Biochemist: The target is a bacteriophage protein from Burkholderia, with this sequence: MKKLVATIAFALPALASAETIYTTVGGAASCVGQHFKVSDANDILYKDRACKLPIVHKNEMRQYVFSAQGMTWDGCWGSLLGNRVLLISSDGSESIRSKLEFIVANTDQAGNAVVTKSPAEEMEAAQGRKLCP

The starting design is a 93-residue minibinder: SESAAFKKQMAKKARDLADLQEELGVYDLSDLKNSSDPVAIAEVFVRAAKKAGASKKLKSLFMAFVKYYYQHAGNPSSKVQSLLSEARKLLFD

A model of the two together, with the target as the first chain:
Amino acid sequence: MKKLVATIAFALPALASAETIYTTVGGAASCVGQHFKVSDANDILYKDRACKLPIVHKNEMRQYVFSAQGMTWDGCWGSLLGNRVLLISSDGSESIRSKLEFIVANTDQAGNAVVTKSPAEEMEAAQGRKLCP
Amino acid sequence: SESAAFKKQMAKKARDLADLQEELGVYDLSDLKNSSDPVAIAEVFVRAAKKAGASKKLKSLFMAFVKYYYQHAGNPSSKVQSLLSEARKLLFD
Repeated sequence: MKKLVATIAFALPALASAETIYTTVGGAASCVGQHFKVSDANDILYKDRACKLPIVHKNEMRQYVFSAQGMTWDGCWGSLLGNRVLLISSDGSESIRSKLEFIVANTDQAGNAVVTKSPAEEMEAAQGRKLCP
Repeated sequence: SESAAFKKQMAKKARDLADLQEELGVYDLSDLKNSSDPVAIAEVFVRAAKKAGASKKLKSLFMAFVKYYYQHAGNPSSKVQSLLSEARKLLFD
């Protein structure tokens, strides 16, 4: 019966998921269209994942992860006025960063990411400097 | 970054690690107390992990060092990263 082949489609919806992140990646992955592994990123701000810290206003924040050497440190982030973000780490530390410090990327569930926007590249180009080829 | 603040924090991390020397059974860490060199600190993490094993305090200092180094080293050294990878495997694998 051909209907058994159709039931294999249960896996298809999960494989199509893509996820937006804002991130810092050391070295070469700063240009639109460049590929990188999320495991090589350092600051990772998830657009759509919930904040997992037991903090006031967690429902208004999203997941932040710092990553290095295969280890992770949990945190949360939220938008502020003036194109800024608030980062709160699980150790209680806070920082405020400009959104322009981060690239935008889409990632799959396996952590294969592609840069979709580089605000630093756009700002440098507007000032007559080339960050990318 | 390679700023004066970065060097000061490296020296602090070195002193914290050297202060564990008797507990770790790793002697002669006095030169580390006067160092701000991330390579020297990373080499000591590898040596301490080999000799003392995966003590809770050594793991804690290692994680704090890795977080600070990657957050603030403007151009992370490949040698430091390799040594930290080796220490991580000894402490956590």

Where does it sit?

Structural biologist: Its third and fourth helices meet the target's strand residues Phe66, Ala68, Met71 and Trp73, and loop residues Gln69 and Asp91. All structures and binding effects here are predictions, so experiments might show otherwise.

Biochemist: The first round puts arginine in place of the binder's Val66, glutamine in place of Lys67 and valine in place of Ser85. Val66 touches target Ala68, Gln69, Met71 and Trp73; Lys67 lies against target Phe66 and Trp73 and pairs with Asp91; Ser85's backbone bonds to target Gln69. Is predicted binding lower or higher?

Structural biologist: Much lower, with no reliable placement. Arginine probably crowds a greasy patch, and glutamine cannot form the salt bridge.

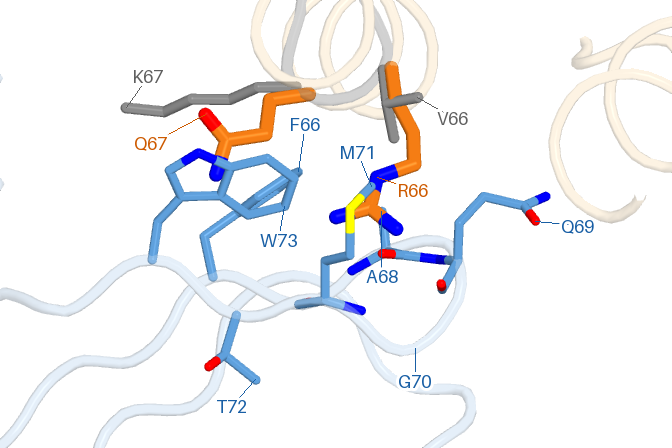
Gln67 and Arg66 (orange) overlaid on the old side chains (gray), with target residues including Met71 and Trp73 (blue). Each close-up shows one of several predicted models, with close polar atoms joined by dashes; a bond that most other predictions lack is treated as absent in the text.

Biochemist: Next come valine in place of both Phe62 and Lys67, and aspartate in place of Arg88. These touch target Met71, Asp91 and Gln69 respectively. Is modelled affinity better than the start's?

Structural biologist: No, far poorer, and the binding position is uncertain. Shorter side chains may fail to reach those partners.

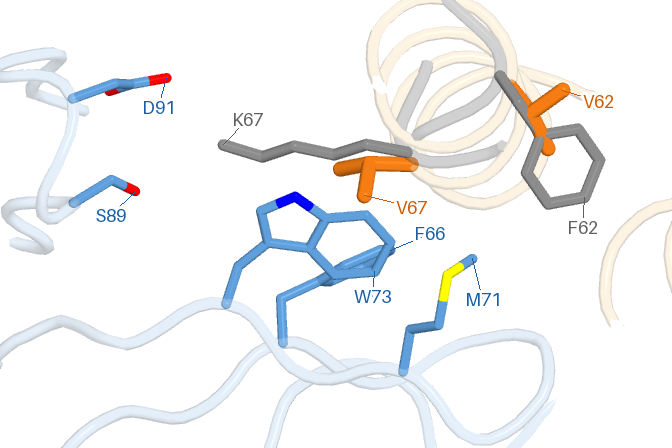
Val67 and Val62 on the earlier pose, near target Met71, Trp73 and Asp91.

Biochemist: Characterise glutamate in place of Gln71, phenylalanine in place of Leu84 and glutamine in place of Arg88. Gln71 rests on target Phe66, the others on target Gln69.

Structural biologist: Strongly unfavourable in the prediction. Glu71 has no lasting contact, Phe84 stays on target Gln69, and Gln88 moves to target Met71. Gln69 gains a hydrogen bond from binder Ser85 but loses those from positions 81 and 88, plausibly a poor trade.

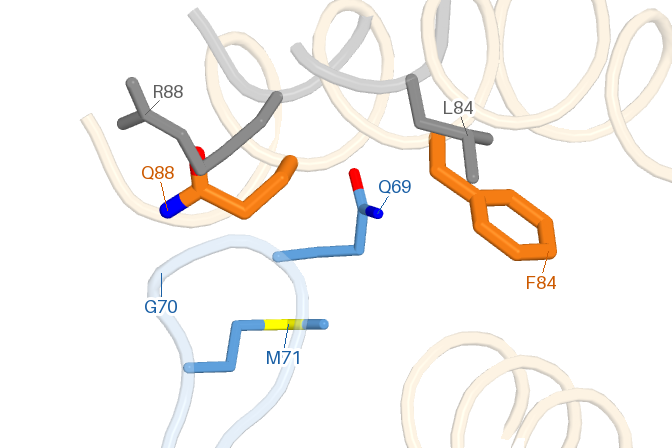
Gln88 and Phe84 beside target Gln69, Gly70 and Met71.

Biochemist: Take isoleucine in place of Val66, leucine in place of Gln71 and asparagine in place of Leu84, whose target partners include Trp73, Phe66 and Gln69 respectively. Does expected binding fall or rise?

Structural biologist: It falls steeply. Those contacts persist, but Ile66 misses target Ala68, and binder Arg88 stops lying against Gln69. Such small changes don't fully explain the drop.

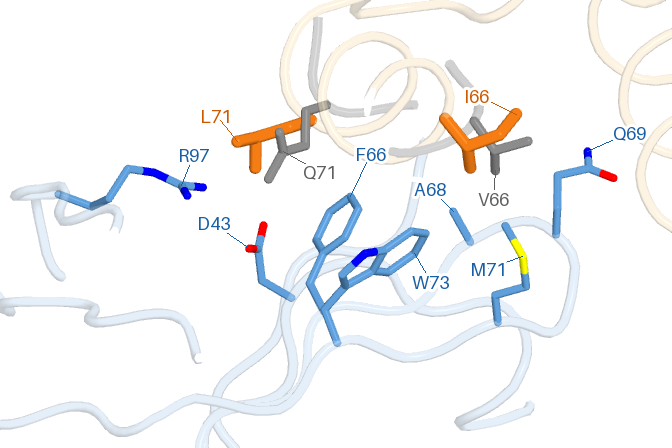
Ile66 and Leu71 with target Phe66, Ala68, Met71 and Trp73.

Biochemist: What about tyrosine in place of Phe62, leucine in place of Lys67 and lysine in place of Gln81? The first two meet target Met71 and Asp91; Gln81's backbone bonds to target Gln69. Better computed affinity?

Structural biologist: No, poorer. Tyr62 and Lys81 keep those contacts, and Leu67 still covers the target's aromatic rings. The salt bridge goes, however, and binder Phe92 leaves Met71. Packing alone may be insufficient at position 67.

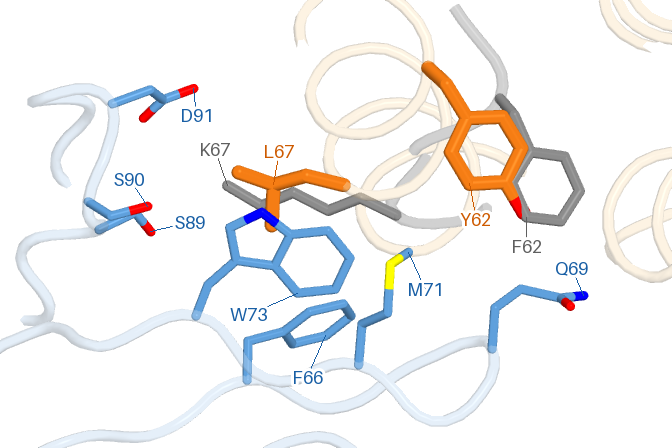
Leu67 and Tyr62 with target Phe66, Met71, Trp73 and Asp91.

Biochemist: Still from the start, what is the effect of glutamine in place of Phe62 and isoleucine in place of both Met63 and Lys67? Together the originals cover target Phe66, Met71 and Trp73.

Structural biologist: Predicted binding suffers badly, and no dependable arrangement emerges. Losing both an aromatic ring and the charge facing target Asp91 could account for that.

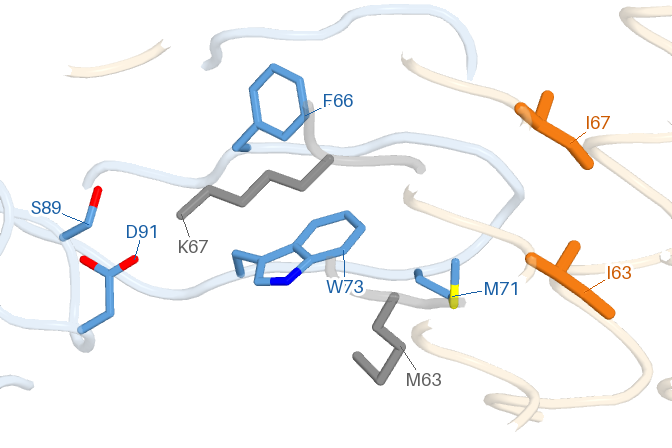
Ile67 and Ile63 on the earlier pose, near target Met71, Trp73 and Asp91.

Biochemist: Now aspartate in place of Asn34, arginine in place of Met63 and serine in place of Ala64. Only Met63 consistently touches the target, at Met71 and Trp73. Lower or higher binding?

Structural biologist: Higher, by prediction, so all three edits carry forward. Arg63 keeps both contacts and adds a hydrogen bond to the backbone of target Thr72, while Asp34 and Ser64 make no stable contact. Arginine's long stem probably packs like methionine while its tip bonds, though its contribution isn't isolated.

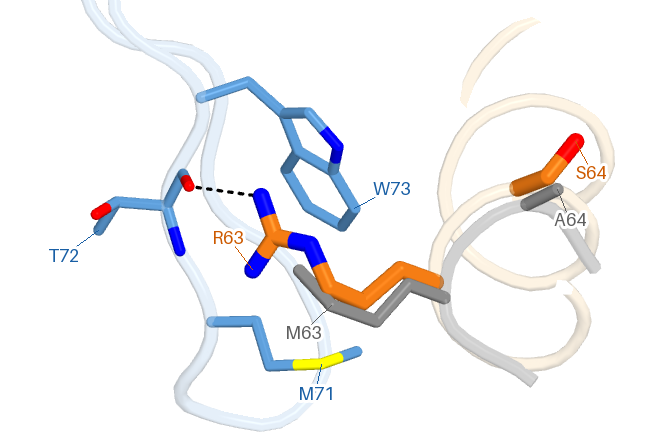
Arg63 and Ser64 with target Met71, Thr72 and Trp73.

Biochemist: Consider histidine in place of both Tyr70 and Ser85, with glutamine in place of Arg88. All three originals hydrogen-bond to target Gln69, and Tyr70 also covers target Phe66 and Ala68. Does this beat the best design so far?

Structural biologist: No, modelled affinity is poorer. His70 retains its partners and Gln88 bonds to Gln69, but His85 only grazes it, and binder Gln81 and Leu84 let go. The hold on that loop seems looser.

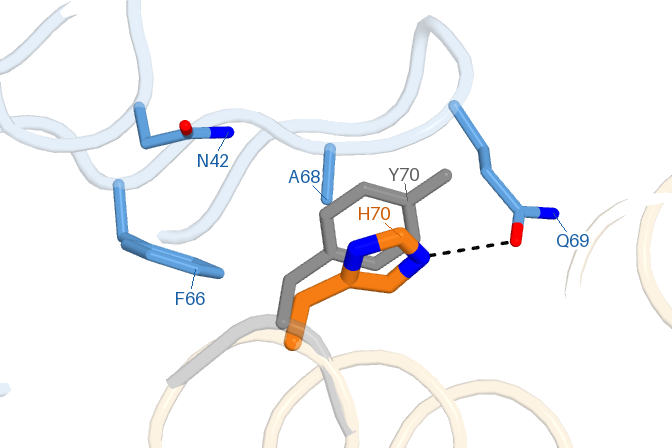
Histidine in place of Tyr70, with target Phe66, Ala68 and Gln69.

Biochemist: How would you characterise isoleucine in place of Arg63, tyrosine in place of Lys67 and serine in place of Tyr70? Their polar target partners are Thr72, Asp91 and Gln69 respectively.

Structural biologist: Very unfavourable for computed binding. All three links vanish, and Ser70 reaches only target Phe66. New hydrogen bonds, from Tyr67 to target Ser89 and binder Gln81 to target Gln69, apparently cannot compensate.

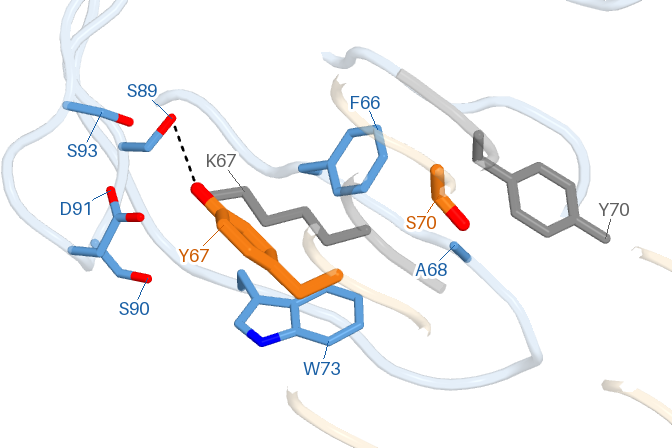
Tyr67 and Ser70 with target Phe66, Trp73, Ser89 and Asp91.

Biochemist: Next is lysine in place of Pro76, isoleucine in place of Gln81 and glutamine in place of Leu84. Pro76 occupies a loop without lasting target contact; the others meet target Gln69. Is binding weaker or stronger?

Structural biologist: Predicted to be stronger, making this the best design so far. Lys76 stays unengaged, and Ile81 keeps the backbone bond. Gln84 both packs and hydrogen-bonds with Gln69, an amide pairing that may explain the gain, although the edits come together.

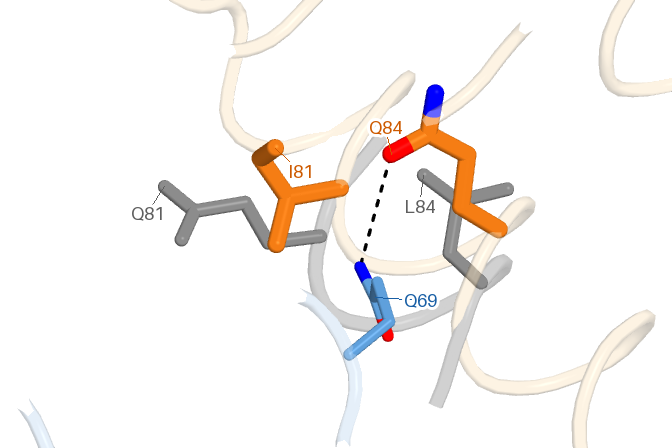
Gln84 and Ile81 beside target Gln69.

Biochemist: Building on that, take tyrosine in place of Phe62, leucine in place of Arg63 and valine in place of Lys67. The first two touch target Met71; Lys67 now bonds to target Ser89 and Ser93 besides Asp91. Does affinity improve?

Structural biologist: No, it is expected to be far poorer, with no trustworthy docking position. Leucine and valine lack polar tips, which probably matters.

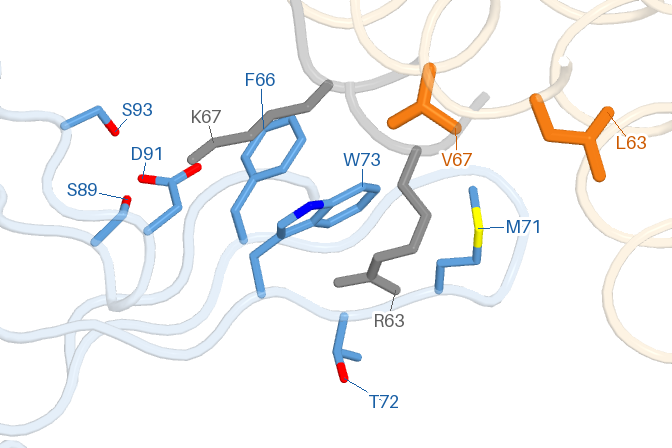
Val67 and Leu63 on the earlier pose, near target Thr72, Trp73 and Asp91.

Biochemist: Describe the effect of glutamate in place of Tyr70, methionine in place of Gln84 and serine in place of Arg88. Each original packs and hydrogen-bonds with target Gln69.

Structural biologist: Modelled binding suffers greatly. Glu70 and Ser88 bond to Gln69 without packing against it, Met84 only packs, and binder Ile81 loses its backbone bond. That glutamine seems to favor neighbours that do both jobs.

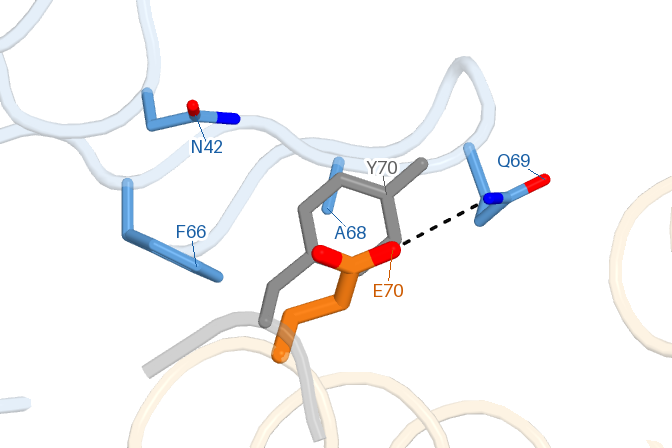
Glutamate in place of Tyr70, with target Phe66, Ala68 and Gln69.

Biochemist: Then arginine in place of Phe62, leucine in place of Arg63 and methionine in place of Arg88. The first two flank target Met71; Arg88 bonds to target Gln69's backbone. Is predicted binding lower or higher?

Structural biologist: Far lower, leaving the placement unresolved. A charge replacing the ring, plus two lost side-chain hydrogen-bond donors, could be responsible.

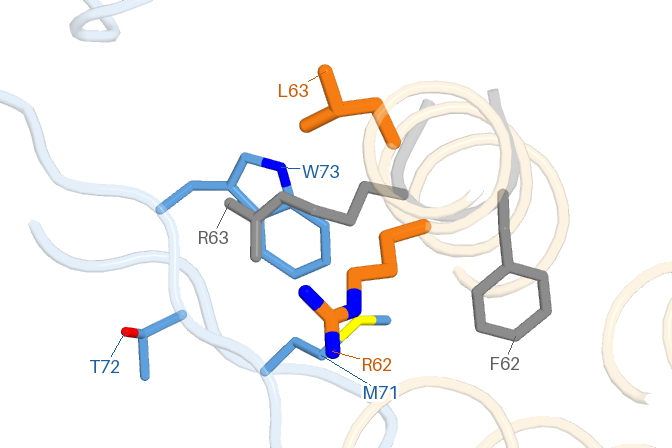
Leu63 and Arg62 on the earlier pose, near target Met71, Thr72 and Trp73.

Biochemist: Suppose valine in place of Arg63, with arginine in place of both Val66 and Gln84. The first two contact target Met71 and Trp73, the third target Gln69. Is affinity better?

Structural biologist: No, computed affinity is much poorer, and contacts can't be assigned reliably. Both variants carrying Arg66 fare this way, suggesting limited room there, though neither isolates it.

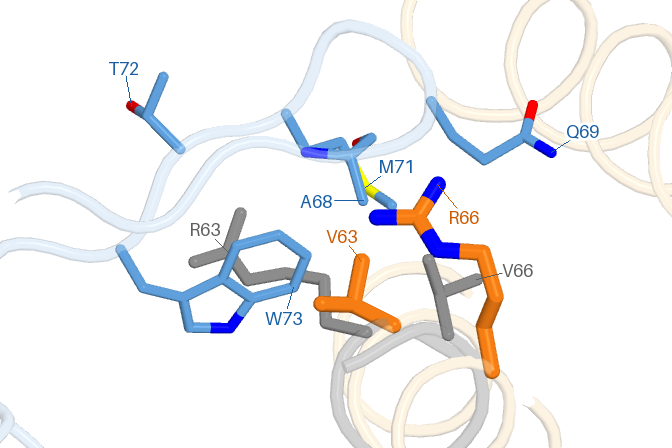
Arg66 and Val63 on the earlier pose, near target Gln69, Met71 and Trp73.

Biochemist: What follows from histidine in place of Lys67, threonine in place of Tyr70 and valine in place of Gln71, which all lean on target Phe66?

Structural biologist: A strongly unfavourable prediction, with no convincing bound arrangement. The shorter side chains probably uncover that ring and give up the salt bridge.

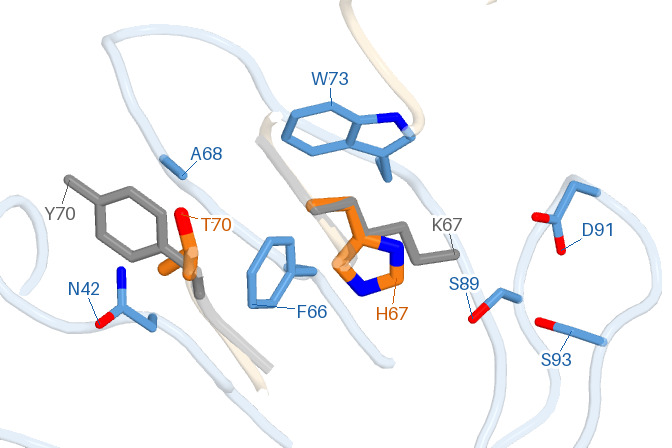
His67 and Thr70 on the earlier pose, near target Phe66, Trp73 and Asp91.

Biochemist: Take tyrosine in place of Gln21 and lysine in place of both Val39 and Gln84. Only Gln84 holds the target, at Gln69. Does binding go down or up?

Structural biologist: Sharply down in the model. None of the new residues makes lasting contact, and the binder shifts: its Phe62 leaves target Met71, and its Arg63 leaves Met71 and Trp73. Losing the amide pairing may contribute, but so may the edits in the first two helices.

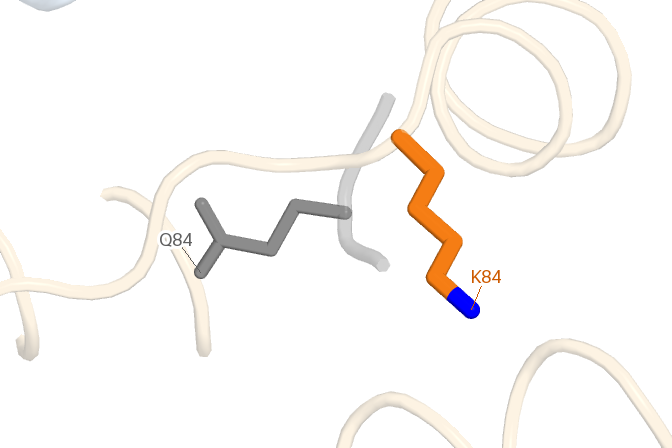
Lysine in place of Gln84, with the old binder overlaid on the new pose.

Biochemist: Which design is best overall?

Structural biologist: The one from round ten, predicted to bind far better than the start. It carries Asp34, Arg63, Ser64, Lys76, Ile81 and Gln84: SESAAFKKQMAKKARDLADLQEELGVYDLSDLKDSSDPVAIAEVFVRAAKKAGASKKLKSLFRSFVKYYYQHAGNKSSKVISLQSEARKLLFD

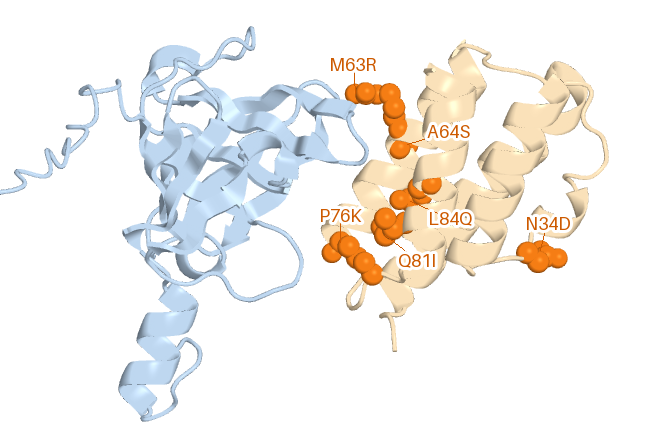
The whole final complex, with the target pale blue, the binder pale orange and the changed side chains as orange spheres.

Biochemist: So what does this target want from a binder?

Structural biologist: The predictions favor side chains that cover its exposed hydrophobic residues while reaching polar partners nearby, though grouped edits make each assignment an inference. On the binder's third helix, that means aromatic Phe62 and compact Val66 against target Met71, long Arg63 reaching target Thr72's backbone, and Lys67 crossing the target's rings to Asp91. Binder Tyr70 and Gln71 cover target Phe66.

Target Gln69 is best surrounded by the binder's Tyr70, Gln84 and Arg88, which both pack and hydrogen-bond, with backbone bonds from positions 81 and 85. Binder Phe92 adds cover on target Met71. The predictions argue against trading the polar tips at binder positions 63, 67 and 88 for purely greasy groups, shrinking Tyr70, or putting a bulky charge at 62 or 66.